# Nanobody variants against a Lachnospiraceae RHS repeat protein

Target, an RHS repeat protein from Lachnospiraceae (possibly a single domain): MSYIYDENGWLQEIKGELHSKGQTTEKVLRSYTYDTFGRLVKTVTTDYKKNDQTKTITYTYDNVGNRLKEDDGTTTTSYTYNGLDQLKTSTKKKELR

Starting nanobody, numbered sequentially like the target: QVQLVESGGGLVQPGGSLRLSCAASGFTISEAVLYWVRQAPGKGPEWLSHMSPDGSDIKYTDSVKGRFTISRDNAKNTLYLQMNSLKPDDTAVYYCVALDLGERPGMYWGQGTQVTVSS

Modelled complex:
């Protein structure tokens, strides 16, 4: 397991070893994307044991940095906050597709 | 429910020391990348230090290297920042941040603790 950080110290990638055809290669297991304020906005996870299937999660925030939504393409989790920026509710909503 | 709660901030004179604690719940700290970040008045967030999930990869920004030490206690699920030789420029709100590497990855911030270095 290798952890690759950007120039600002935030985790950019996780890499793992994949053993195939007598070779050992490093593959990206998960990547991380941040906005200009250093907030995590996207992760992409790749499962090399499941035909390189990927799972993408996106994150949105309010103007003060509270996380509003997480969306994995199937389920959206939404958050609300009180006047002191403390978590008040967390609601999961499954997409019907 | 992930929660990070910082403590140990306060008013200290230049040259003094403080130890910040960050109590984690809702995840295991050895399964996350752990960070200390500070935000001084009128400035953007400044990354100070990180620690890898197994604790083997520790880095510091140059301005705190040699003065601050990140550590943790896995049994207490708690992250620490030992701050020595404090300077007025270290005055800021200090946050612990966890990047959970589990099946549903997420980034979590504590509420922050104020550190004020003044004579």
């Amino acid at each position: 397991m290798s952890y690759i950080y950007d120039e600002n110290g935030w985790l950019q990638e996780i890499k793992g070893e994949l053993h195939s055809k007598g070779q050992t290669t490093e593959k990206v297991l998960r990547s991380y994307t941040y906005d200009t304020f250093g907030r995590l906005v996207k992760t992409v996870t790749t499962d090399y044991k499941k035909n390189d299937q990927t799972k993408t999660i996106t994150y949105t925030y309010d103007n003060v940095g509270n996380r509003l939504k997480e969306d994995d393409g199937t389920t959206t989790t939404s958050y609300t906050y009180n006047g002191l920026d403390q978590l008040k509710t967390s609601t999961k909503k499954k997409e019907l597709r | 429910q992930v929660q990070l709660v910082e403590s140990g901030g306060g008013l200290v004179q230049p040259g003094g020391s403080l130890r910040l604690s960050c109590a984690a719940s809702g995840f295991t700290i050895s399964e996350a990348v752990l960070y200390w970040v500070r935000q001084a008045p009128g400035k953007g967030p400044e990354w100070l230090s990180h620690m890898s999930p197994d604790g083997s990869d520790i880095k510091y920004t140059d301005s705190v290297k040699g003065r601050f030490t990140i550590s943790r206690d896995n049994a207490k699920n708690t992250l620490y920042l030992q701050m020595n030789s404090l300077k007025p420029d270290d005055t800021a709100v200090y946050y612990c941040v966890a990047l959970d590497l589990g099946e549903r990855p997420g980034m979590y911030w504590g509420q922050g603790t104020q550190v004020t270095v003044s004579s």

Every structure and binding effect here is a model's prediction, not a measurement.

## CDR3 along the target's strands

Leu99Glu replaces a CDR3 leucine that rests against target Leu11 and Tyr32. The variant is far less likely to bind, by the model, which cannot place it with confidence. Burying a carboxylate against these hydrophobic neighbours is probably costly.

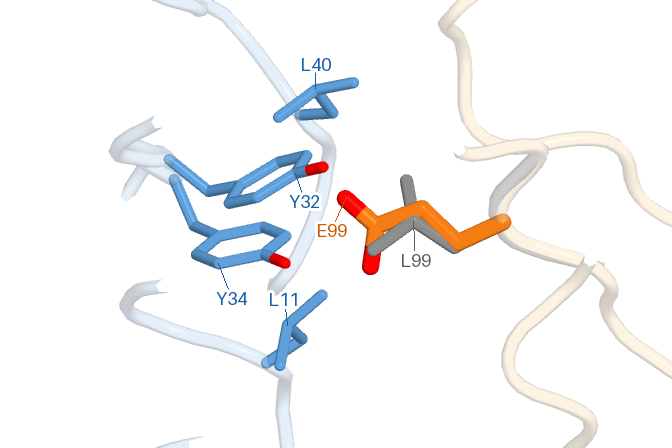
Leu99Glu laid onto the earlier pose, with the old side chain gray, the new one orange, and target Leu11, Tyr32, Tyr34 and Leu40 blue. Dashes in these pictures mark polar contacts in a single prediction; the discussion ignores those that don't recur across predictions.

Gly102Glu adds a side chain where the CDR3 backbone hydrogen-bonds to target Arg30. Predicted affinity falls, and the pose becomes uncertain. The loop may need glycine's flexibility to present that backbone.

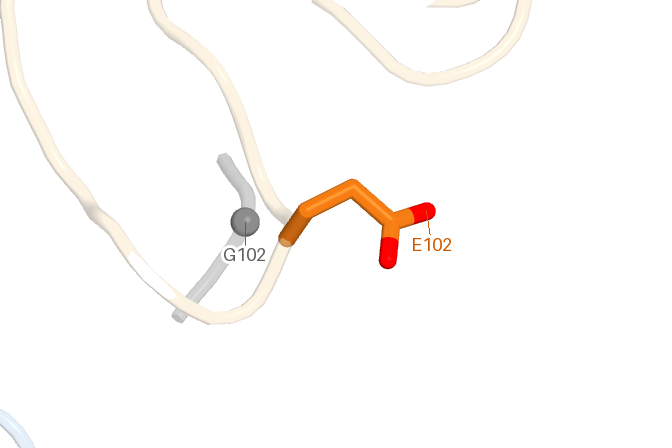
Gly102Glu, with no target residue near enough to draw.

Arg104Tyr removes a CDR3 arginine that forms salt bridges with target Glu70 and Asp72 but lies near the like-charged Lys55. The variant scores level with the starting design, which remains the current lead. The tyrosine only grazes target Lys55, Ile57 and Asp72; elsewhere, binder Gln1 reaches target Leu87 and binder Tyr108 hydrogen-bonds to target Arg67. Lost attraction and relieved repulsion may roughly cancel.

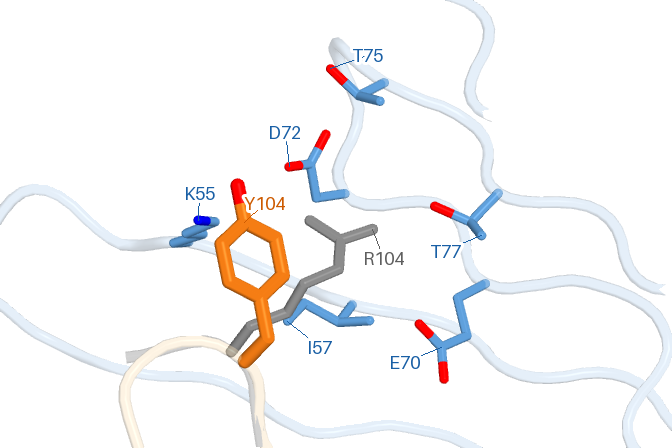
Arg104Tyr with target Lys55, Ile57, Glu70 and Asp72.

## CDR1 near target Trp10 and Leu11

Tyr35Gly strips away a ring that lies against target Trp10 and hydrogen-bonds to the backbone of target Leu11. The modelled interface deteriorates. Glycine keeps no stable contact, and although binder Gln1, Val33 and Pro45 pick up target Leu87, Leu11 and Phe37 respectively, this apparently cannot compensate.

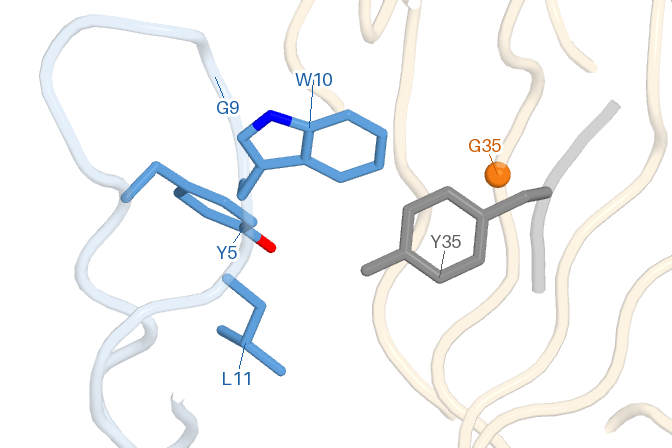
Tyr35Gly with target Tyr5, Gly9, Trp10 and Leu11.

Val33Arg changes a small CDR1 residue that just brushes target Tyr5 and Leu11. Predicted affinity drops sharply, and no reliable pose emerges. Even a lightly touching position may have no room for a long, charged side chain.

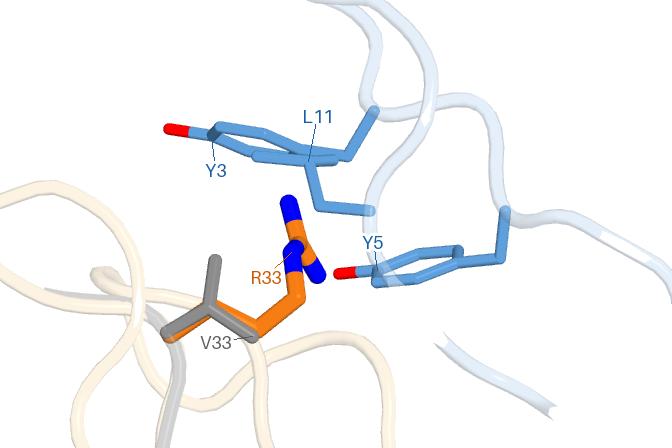
Val33Arg laid onto the earlier pose, with target Tyr3, Tyr5 and Leu11.

## The later part of CDR3

Gly106Leu puts a side chain on a residue in only slight contact with target Leu40 and Tyr59. The variant scores above the current lead and takes its place. Leucine settles against target Tyr59, Arg67 and Glu70, probably filling empty space between the aromatic ring and the nonpolar stems of the charged residues.

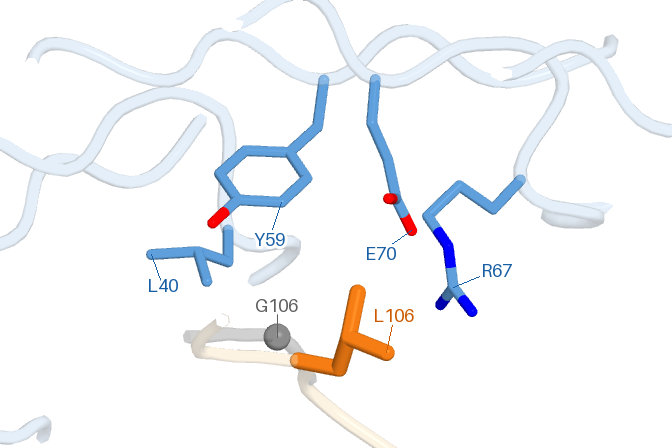
Gly106Leu with target Leu40, Tyr59, Arg67 and Glu70.

Met107Gln swaps out a methionine nestled among target Trp10, Tyr34, Arg39 and Leu40. Predicted affinity rises, and the mutation joins Leu106 in the current lead. Glutamine still lies against target Arg39 and Leu40, but adds hydrogen bonds to the backbone of target Gly38 and Leu40, while its own backbone bonds to target Arg67. An amide of similar length likely satisfies polar loop atoms that methionine could not.

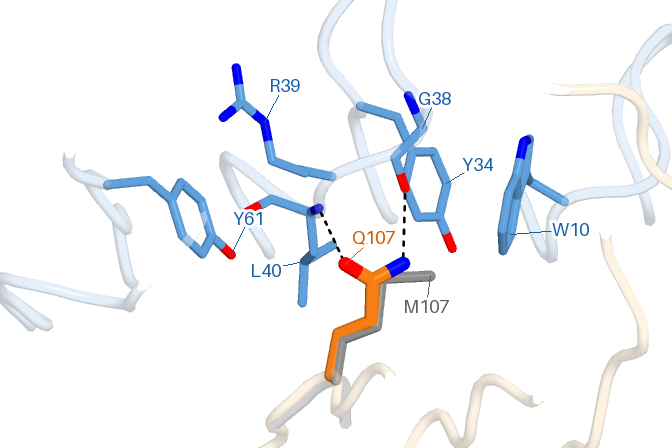
Met107Gln with target Trp10, Tyr34, Gly38, Arg39 and Leu40.

Arg104Tyr returns, now alongside Leu106 and Gln107, with the arginine still bridging to target Glu70 and Asp72 and close to Lys55. The modelled interface improves, making this the current lead. The ring now sits against target Ile57, Glu70 and Asp72, though binder Leu106 loses target Arg67. The same mutation was neutral earlier, so one or both neighbouring changes may help seat the tyrosine.

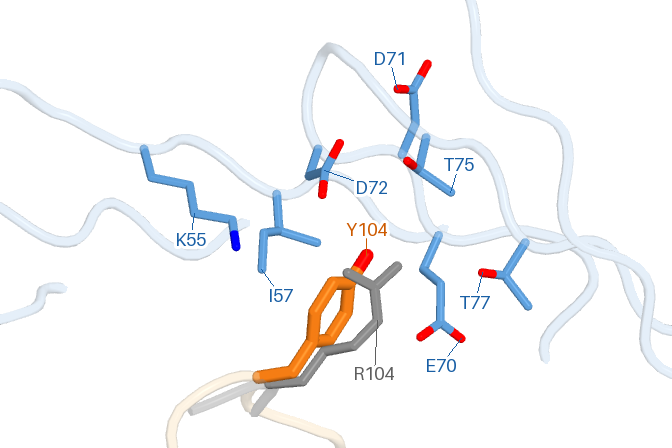
Arg104Tyr with target Lys55, Ile57, Glu70, Asp71 and Asp72.

Leu106Met alters the leucine lying against target Tyr59 and Glu70. Predicted affinity is about the same, and leucine stays. Methionine keeps Glu70 and trades Tyr59 for Arg67, suggesting that either hydrophobic shape can fill this space.

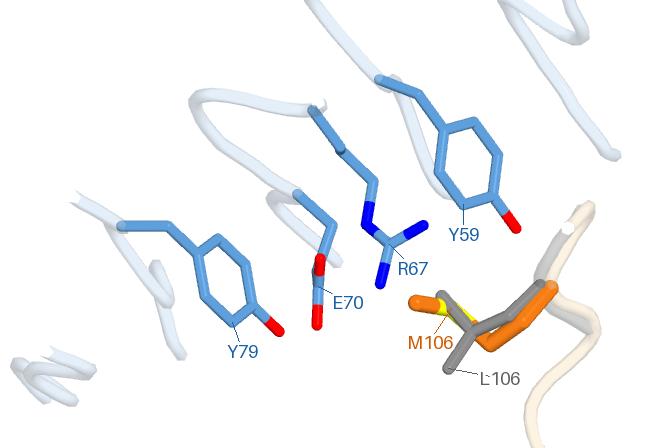
Leu106Met with target Tyr59, Arg67, Glu70 and Tyr79.

## CDR3 and CDR2 near target Tyr32 and Tyr3

Leu99Trp enlarges the CDR3 residue that meets target Leu11 and Tyr32. It scores far below the current lead, and the model finds no dependable placement. Together with the glutamate variant, this suggests a snug site that requires both nonpolar character and moderate size.

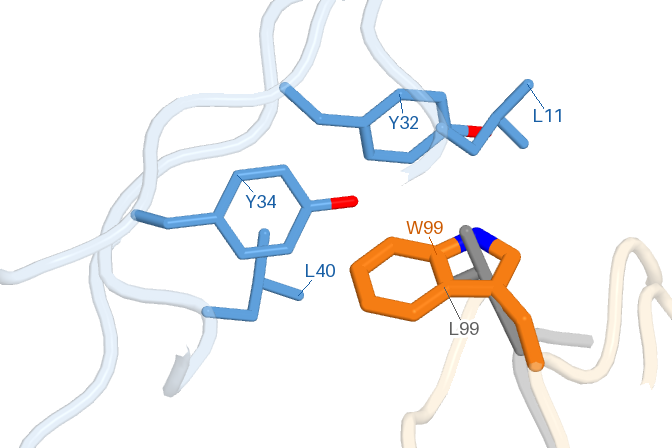
Leu99Trp with target Leu11, Tyr32, Tyr34 and Leu40.

Pro53Trp replaces a CDR2 proline resting on target Tyr3. By the model, the variant is about as likely to bind, so proline is kept. Tryptophan holds that contact and adds a hydrogen bond to Tyr3, but binder Leu101 loses target Ile14, perhaps offsetting the gain.

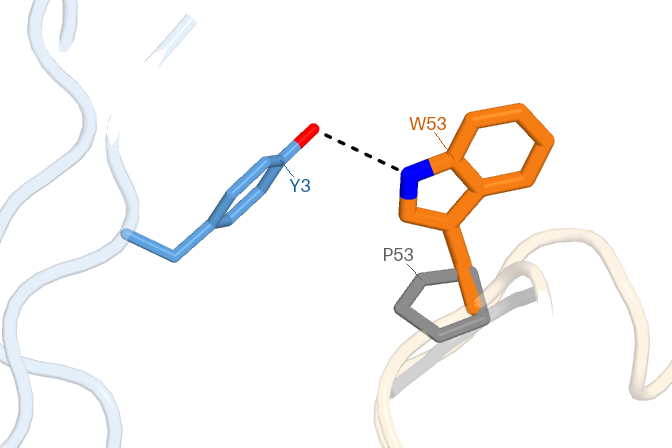
Pro53Trp with target Tyr3.

Leu101Ile shifts the branch point of a CDR3 residue that touches target Tyr3 and Ile14 and bonds through its backbone to target Arg30. The modelled interface is no better or worse, and the current lead stands. Isoleucine preserves all these contacts, so the exact branching seems unimportant.

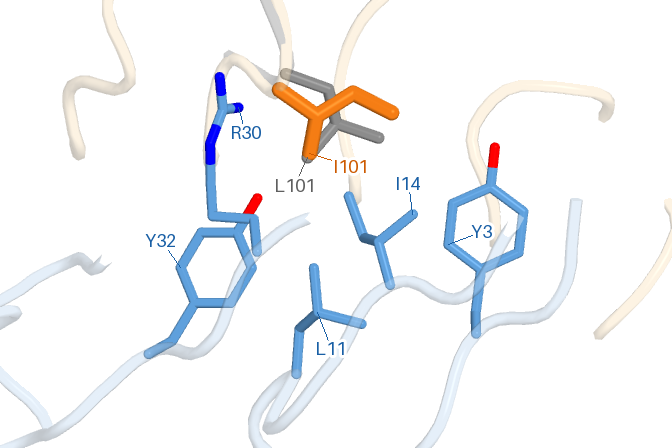
Leu101Ile with target Tyr3, Leu11, Ile14, Arg30 and Tyr32.

Pro53Met puts a flexible chain in place of the proline on target Tyr3. Predicted affinity holds steady, and the mutation is not adopted. Methionine only skims Tyr3. With both a closer and a looser contact tolerated, this position probably contributes little.

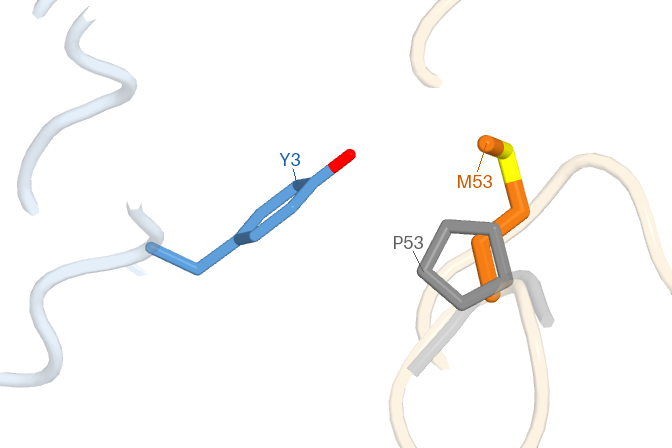
Pro53Met with target Tyr3.

Asp57Leu removes a CDR2 charge at the fringe of target Tyr5. The variant scores on a par with the current lead, which keeps aspartate. Leucine finds no lasting partner, so the position probably faces mostly solvent.

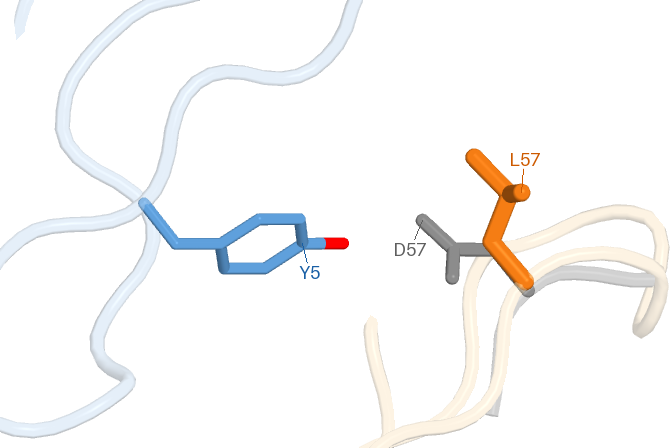
Asp57Leu with target Tyr5.

## CDR1 at the Trp10 loop and CDR3 at target Tyr59

Tyr35Leu substitutes an aliphatic side chain for the CDR1 ring that meets target Trp10 and bonds to the Leu11 backbone. Predicted affinity is lower. Leucine still touches Trp10 but cannot make the hydrogen bond. Binder His50 also loses its bond to target Gly9, and binder Val97 and Leu99 lose target Trp10 and Tyr32 respectively. As glycine also scored lower, tyrosine's ring and hydroxyl together appear to hold this region in register.

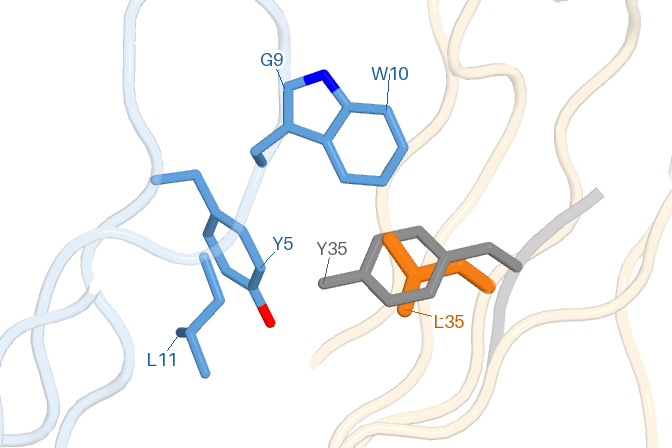
Tyr35Leu with target Tyr5, Gly9, Trp10 and Leu11.

Val33Pro constrains the CDR1 backbone where valine lightly touches target Tyr5 and Leu11. The model rates this variant less likely to bind. Proline merely grazes Leu11, and binder His50 loses its bond to the target Gly9 backbone. Valine may support the local shape in a way that neither proline nor arginine can.

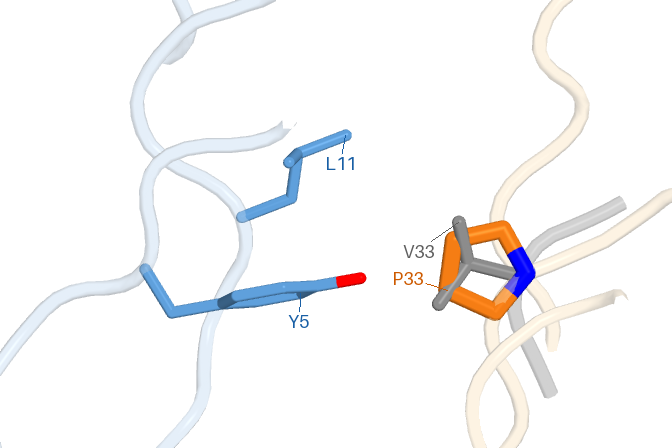
Val33Pro with target Tyr5 and Leu11.

Pro105Tyr replaces a CDR3 proline that fits against target Arg30, Thr43 and Ile57 and bonds through its backbone to target Tyr59. The modelled interface deteriorates badly. Tyrosine contacts only Arg30, with a hydrogen bond, while binder Leu101 and Gly102 lose their backbone bonds to that arginine. Binder Leu106 regains target Arg67, but the bulky ring has probably displaced a loop that proline held in shape.

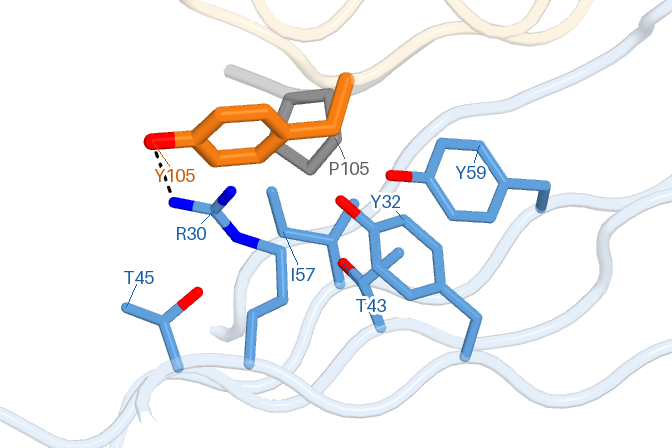
Pro105Tyr with target Arg30, Thr43, Ile57 and Tyr59.

Leu106Gly restores the original residue, removing the leucine from target Tyr59 and Glu70. Predicted affinity falls, so leucine stays. Glycine makes only glancing contact with target Leu40, Tyr59 and Arg67. Binder Tyr108 gains target Arg67, but binder Tyr104 loses target Glu70 and binder Gln107 loses its backbone bond to Arg67. Leucine thus seems to brace its neighbours, which may explain why Arg104Tyr helped only later.

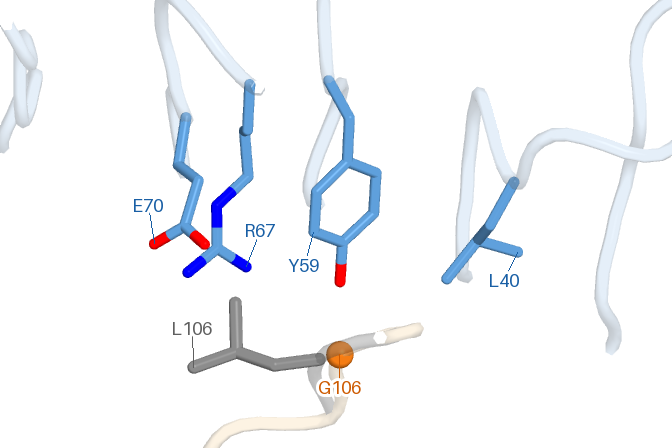
Leu106Gly with target Leu40, Tyr59, Arg67 and Glu70.

## The complex as a whole

The best design carries Arg104Tyr, Gly106Leu and Met107Gln, all in CDR3. Its predicted affinity is far higher than the starting nanobody's, and its interface is modelled with confidence.

Final nanobody: QVQLVESGGGLVQPGGSLRLSCAASGFTISEAVLYWVRQAPGKGPEWLSHMSPDGSDIKYTDSVKGRFTISRDNAKNTLYLQMNSLKPDDTAVYYCVALDLGEYPLQYWGQGTQVTVSS

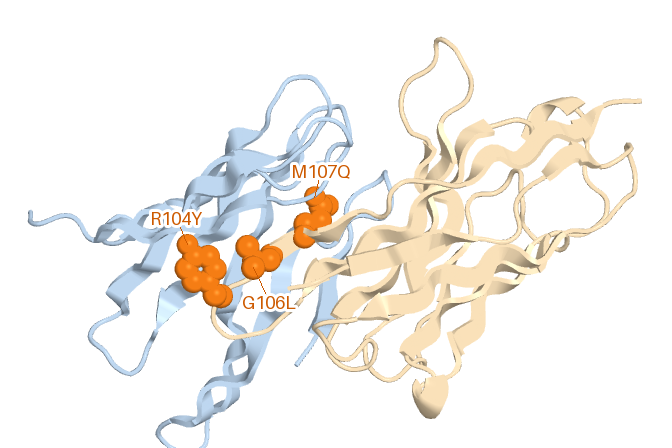
The final complex, with the target pale blue, the binder pale orange and the changed side chains as orange spheres.

## What the target wants from a binder

Around target Trp10 and Leu11, the predictions favor a close, largely hydrophobic fit. Binder Tyr35 supplies a ring and a hydrogen bond, Leu99 a medium nonpolar side chain, and Val33 a compact neighbour. Binder Val37, Val97 and Trp109 also surround Trp10, and His50 bonds to target Gly9, though none of these was varied.

Along the target's strands, they favor keeping binder Gly102 and Pro105, whose backbones bond to target Arg30 and Tyr59. Binder position 106 suits leucine or methionine, and 107 a glutamine that can bond to the target's Gly38–Leu40 backbone. With Leu106 and Gln107 present, tyrosine at 104 scores above arginine despite giving up the salt bridges.

Binder positions 53 and 57 appear permissive, and 101 accepts leucine or isoleucine. The predictions argue against charge or extra bulk at 99, arginine or proline at 33, glycine or leucine at 35, glutamate at 102, a large ring at 105 and an empty space at 106.